The target is the histidine biosynthesis bifunctional protein HisIE from Actinomycetes, possibly a single domain of it.

Target sequence: MAAIIQQHDTGEVLMLGWMDDEALRRTLTSGRVTFWSRSRQTYWRKGDTSGHQQLVRSAARDCDGDALLIQVHQVGAACHTGTRTCFDGRALPVVEGPAPADA

Starting nanobody, numbered sequentially along the chain: QVQLVESGGGLVQPGGSLRLSCAASGSISSFVLMGWYRQAPGEQRESVASMFDTGKTFYADSVKGRFTISRDNAKNTVALQMNSLKPEDTAVYYCHAIRIVNRRLNHYWGQGTQVTVSS

All structures and binding effects described here come from prediction rather than measurement.

## Round 1: R103N

R103, in the binder's CDR3 loop, brushes the target's R57, S58 and Q71. With asparagine in its place, predicted binding is essentially unchanged, so the starting design remains the template, the best design so far and the base for the next mutation. N103 still grazes R57 and S58, suggesting that the long, charged side chain adds little here.

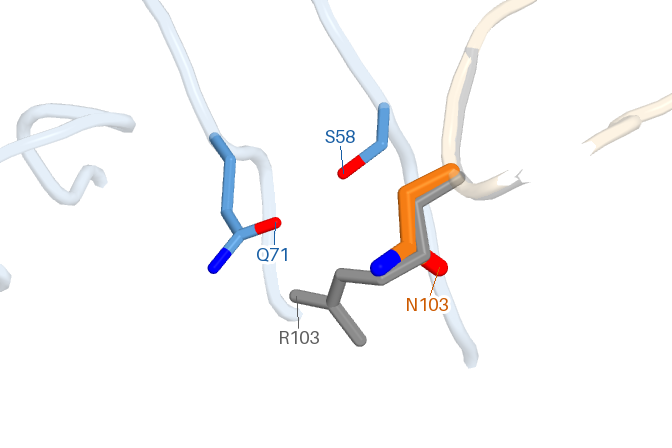
R103N near target S58 and Q71, with the old side chain in gray, the new one in orange and target residues in blue. The close-ups each come from a single predicted structure, whose polar contacts are dashed; some don't hold up in repeat predictions, and the text doesn't count them.

## Round 2: F58N

The binder's F58, in CDR2, lies against the helical target residues E22 and R25. The asparagine variant underperforms in silico. It cannot be placed reliably on the target, but a small polar group probably fails to cover the carbon stretches of those side chains as the ring does.

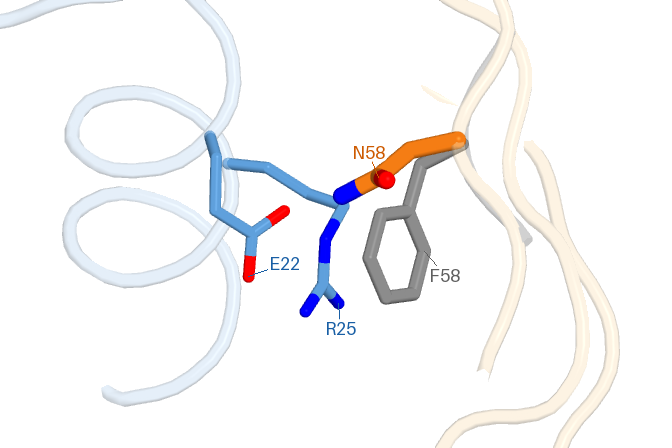
F58N, laid onto the template's pose, with target E22 and R25.

## Round 3: T54K+L105Y

T54 in CDR2 only skims target R61. L105 in CDR3 nestles against target L28 and V56, and its backbone hydrogen-bonds to that of the target strand at R57. Predicted binding is reduced, and the new contacts are uncertain. Lysine could repel R61, or tyrosine could be too bulky for the leucine's site; the pair cannot distinguish these possibilities.

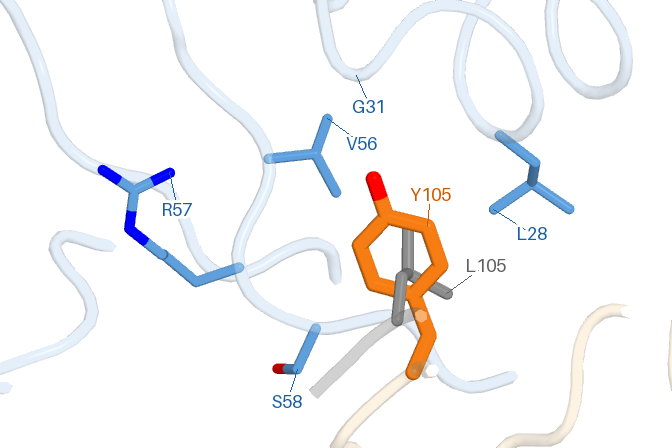
L105Y among target L28, G31, V56, R57 and S58.

## Round 4: I98V

I98 in CDR3 rests on the target's L28 and T29, and valine shortens it by one carbon. The result is a predicted loss. No dependable bound structure emerges, though isoleucine's extra reach may be needed to meet the helix.

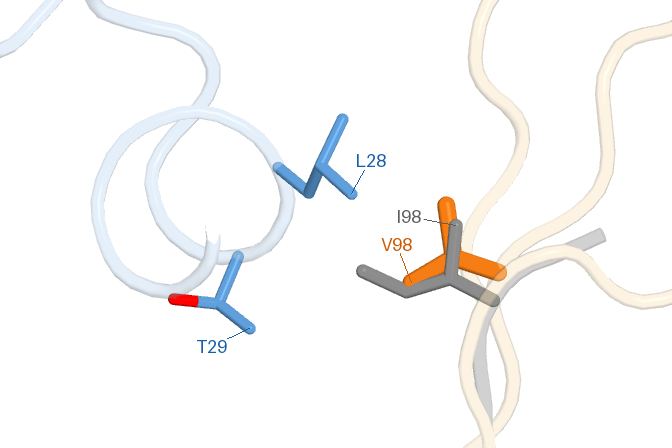
I98V beside target L28 and T29.

## Round 5: S50E+L105P

S50 in CDR2 lightly touches target R25, while the binder's L105 holds target L28, V56 and the R57 backbone. The pair underperforms the template in silico, with no trustworthy placement. Proline lacks a backbone NH and could disturb the pairing with R57, although the glutamate may also contribute.

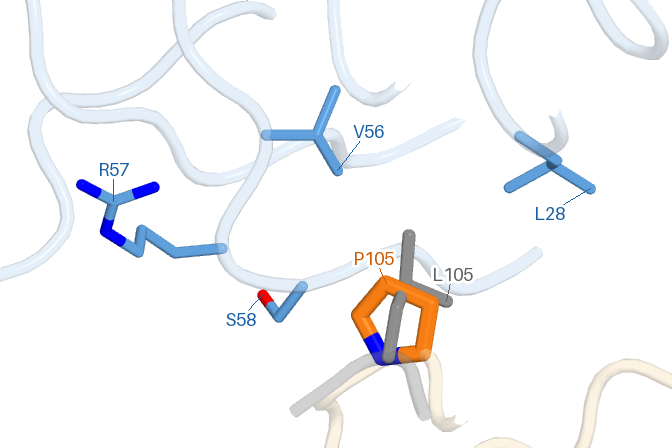
L105P with target L28, V56, R57 and S58.

## Round 6: S50G+H107K

The binder's S50, at the edge of target R25, now changes along with H107 in CDR3, which contacts target T29 and hydrogen-bonds to the backbone of target L28. Predicted binding falls. The bound geometry is unresolved: flexible lysine may not reproduce the ring's fit, or glycine may loosen CDR2.

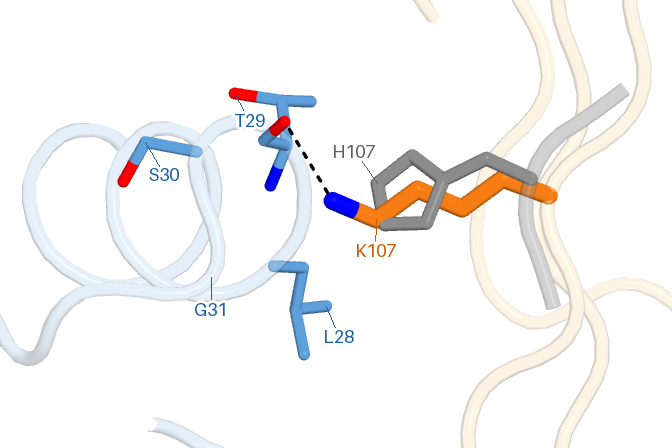
H107K near target L28, T29, S30 and G31.

## Round 7: D53Y+F58L

In CDR2, D53 forms a salt bridge with target R61, and F58 covers target E22 and R25. Together the mutations bring a predicted loss, without a reliable model of the complex. Removing either the negative charge or the flat ring could be responsible.

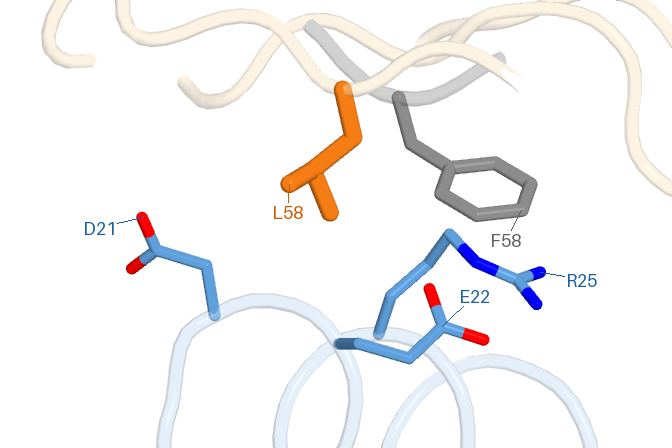
F58L with target D21, E22 and R25.

## Round 8: F58R

Arginine replaces the binder's F58 ring over target E22 and R25. This variant underperforms in silico, and its position on the target is uncertain. Arginine might attract E22 but also repel R25. Taken with F58N, the result suggests that these charged residues are better met by a broad nonpolar face.

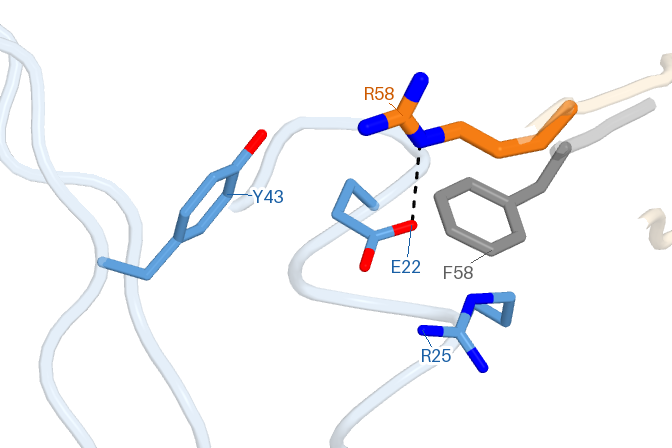
F58R with target E22, R25 and Y43.

## Round 9: S50P+L105M

The binder's S50 grazes target R25, and its L105 sits against target L28 and V56 while bonding to the R57 backbone. Predicted binding is reduced, leaving the starting design as the template. The new contacts cannot be assigned. Proline may strain CDR2, or methionine may fit less snugly than branched leucine.

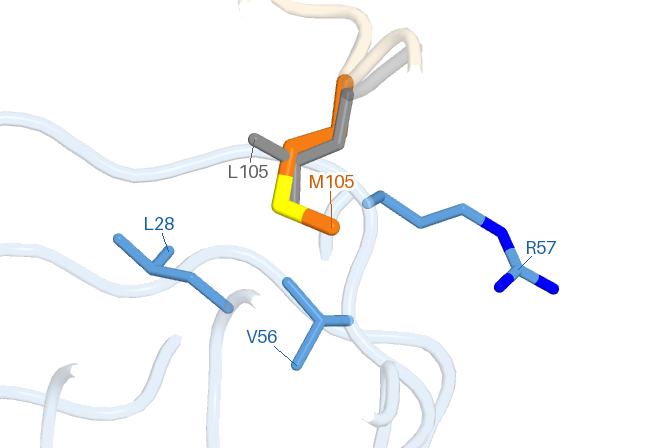
L105M beside target L28, V56 and R57.

## Round 10: V32I+I100V

V32 in CDR1 contacts target L28 and gains a carbon, while I100 in CDR3 contacts target A59 and loses one. The predicted gain is large, and this variant becomes the template. I32 lightly touches L28 and A59, and V100 skims target S58 and A59. These faint contacts do not explain the gain, and neither mutation can be credited alone.

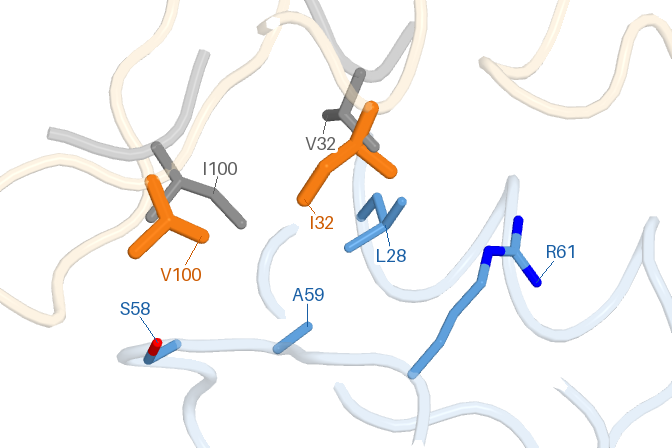
V32I+I100V with target L28, S58, A59 and R61.

## Round 11: L105F

In the new template, L105 fits against target L28, V56 and S58 and keeps its backbone bond to R57. Phenylalanine causes a large predicted loss. No convincing complex results, plausibly because a rigid ring crowds the site and pushes the paired backbones apart.

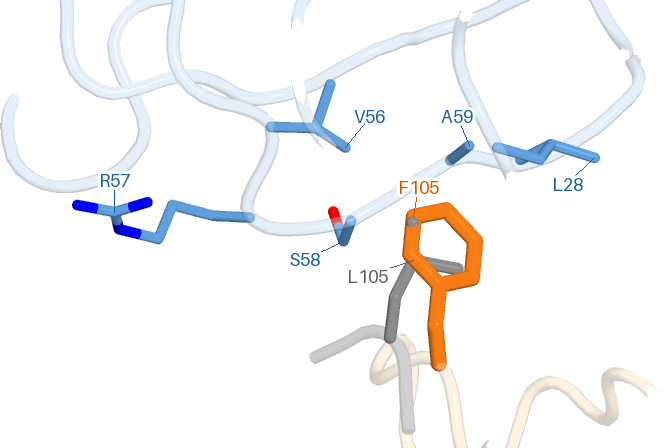
L105F among target L28, V56, R57, S58 and A59.

## Round 12: D53K

This mutation reverses the charge of the binder's D53, the salt-bridge partner of target R61. Predicted binding drops sharply. The variant has no reliable placement, but the likely cause is that attraction to R61 turns into repulsion.

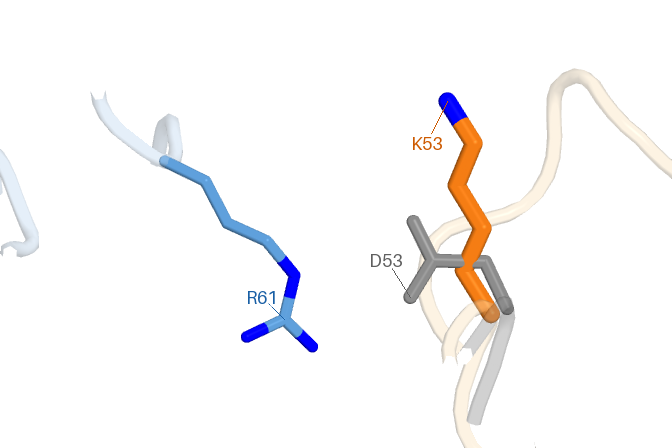
D53K, laid onto the template's pose, with target R61.

## Round 13: F52L

F52 in CDR2 presses on the target helix at D21, L24 and R25. The leucine variant outperforms the template in silico and replaces it. L52 keeps D21 and L24 but gives up R25, which now meets the binder's L33. The smaller side chain may let neighboring residues settle more closely around the helix.

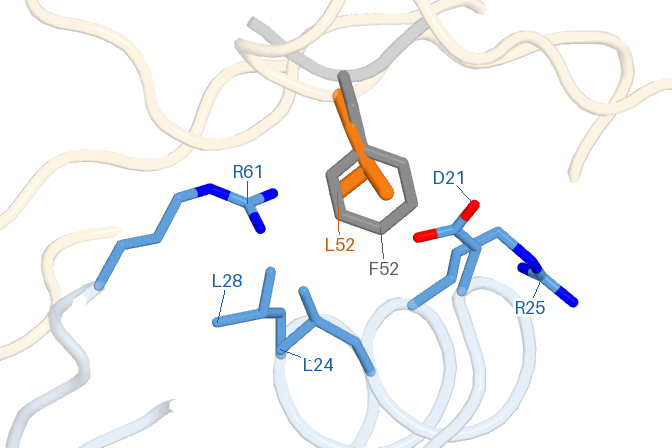
F52L with target D21, L24, R25, L28 and R61.

## Round 14: N102R

N102 in CDR3 makes no lasting contact with the target. Arginine leaves predicted binding about the same and is not carried forward. R102 finds no steady partner either, which probably explains the tolerance.

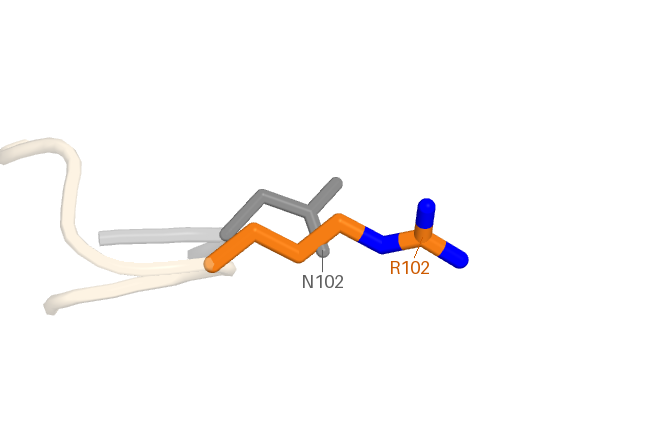
N102R, with no target residue close enough to draw.

## Round 15: L33W

L33 in CDR1 now leans on target R25. With tryptophan there, the design underperforms by a wide margin in silico. Its contacts are unresolved, but the large indole probably has no room between the binder and the helix.

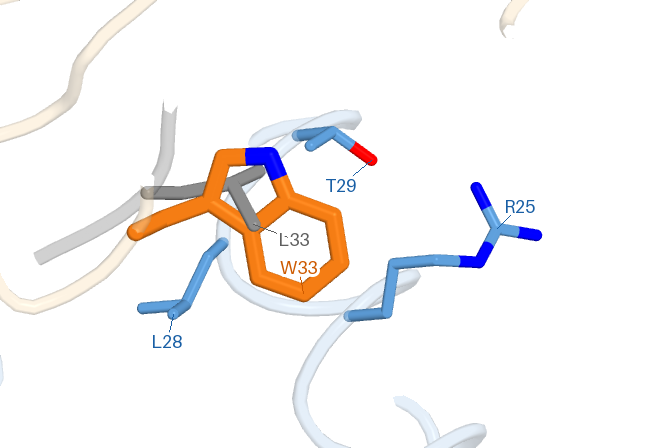
L33W near target R25, L28 and T29.

## Round 16: L105V

The binder's L105 spans target L28 and V56, alongside its backbone bond to R57. Shortening it to valine greatly reduces predicted binding. V105 retains the bond and lies against target S58, but no longer reaches L28 or V56. Backbone pairing alone therefore seems insufficient: the side chain also has to fill the hydrophobic site.

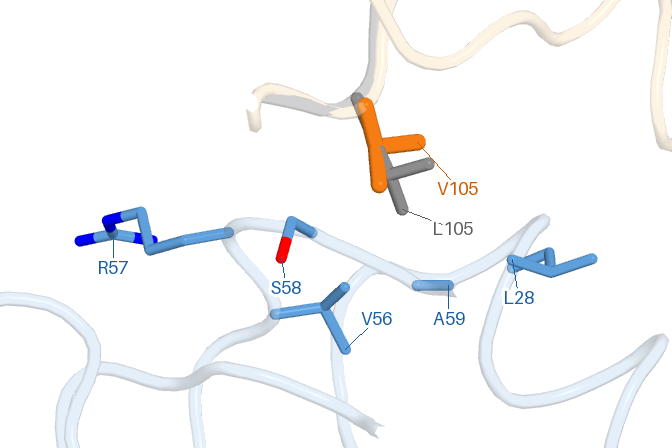
L105V among target L28, V56, R57, S58 and A59.

## Round 17: R104G

R104 in CDR3 sits close to another positive charge, target R57. Removing its side chain gives a predicted loss. G104 only brushes target R57 and S58, so any relief from repulsion is presumably outweighed by lost contact or by a floppier backbone next to the binder's L105.

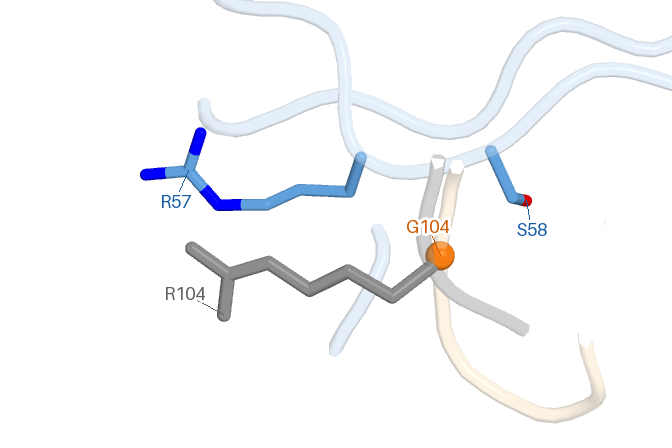
R104G beside target R57 and S58.

## Round 18: S50E+F58Y

In CDR2, S50 skims target R25, while F58 now covers target D21, E22 and R25. The pair produces a large predicted loss. E50 lies against R25 and forms a salt bridge with it, but Y58 keeps only R25. The glutamate may displace the ring, or tyrosine's hydroxyl may sit poorly near D21 and E22. Either way, a new salt bridge does not guarantee a better design.

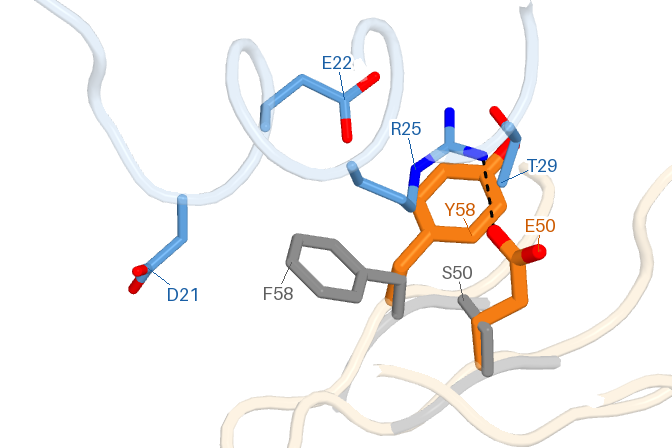
S50E+F58Y with target D21, E22, R25 and T29.

## Round 19: I32L

In the current template, I32 in CDR1 rests against target L28. Leucine, the same size but branched farther from the backbone, improves predicted binding and is kept. L32 also contacts L28, so the contacts alone do not explain the gain; its shape may simply fit better.

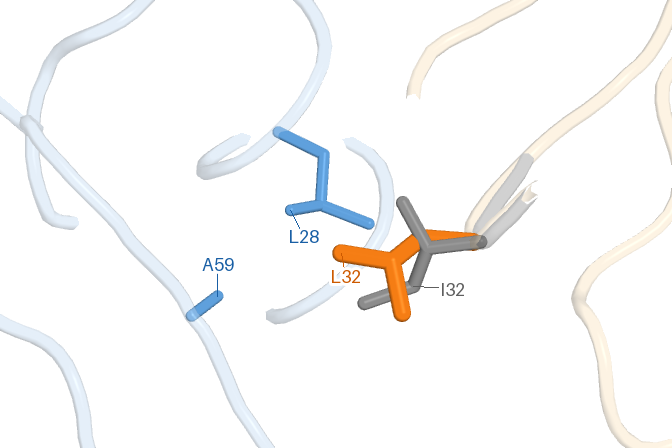
I32L beside target L28 and A59.

## The final design

The best design carries V32L+F52L+I100V relative to the start, which it far outperforms in silico, and its interface is predicted with confidence.

Final sequence: QVQLVESGGGLVQPGGSLRLSCAASGSISSFLLMGWYRQAPGEQRESVASMLDTGKTFYADSVKGRFTISRDNAKNTVALQMNSLKPEDTAVYYCHAIRVVNRRLNHYWGQGTQVTVSS

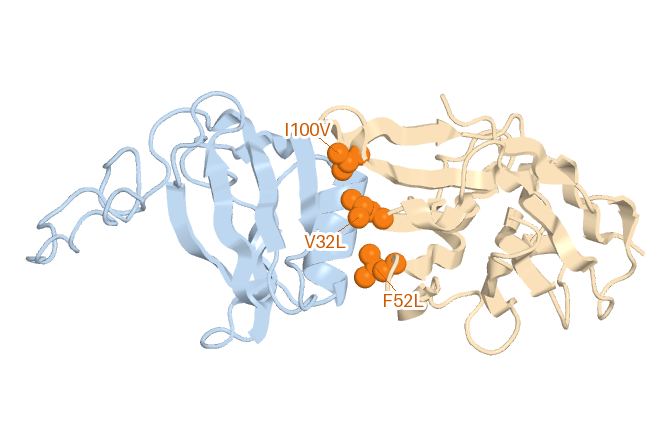
The final complex, with the target in pale blue, the binder in pale orange and side chains that differ from the start as orange spheres.

## What this target wants

The predictions favor closely fitted aliphatic side chains around target L28, supplied by the binder's L32, I98 and L105. Size matters in both directions: valine falls short at 98 and 105, and phenylalanine seems too large at 105, where leucine also reaches target V56 and pairs with the R57 backbone. Valine at binder position 100 is supported only together with the change at 32.

Along the target helix from D21 to R25, the models favor leucines at binder positions 33 and 52 and phenylalanine at 58, even though much of that surface is charged. They also favor a negative charge at binder position 53, opposite target R61, and arginine over glycine at 104. The binder's K56 and H107 touch target D21 and T29 respectively, but neither is tested alone. Binder positions 102 and 103 appear more tolerant, although R103 hydrogen-bonds to target Q71 in the final model.

In the binder, the predictions argue against bulky aromatics at 33 or 105, asparagine or arginine at 58, and a positive charge at 53. Every pair that changes S50 also reduces predicted binding, so serine is the cautious choice there, though its own contribution is never isolated.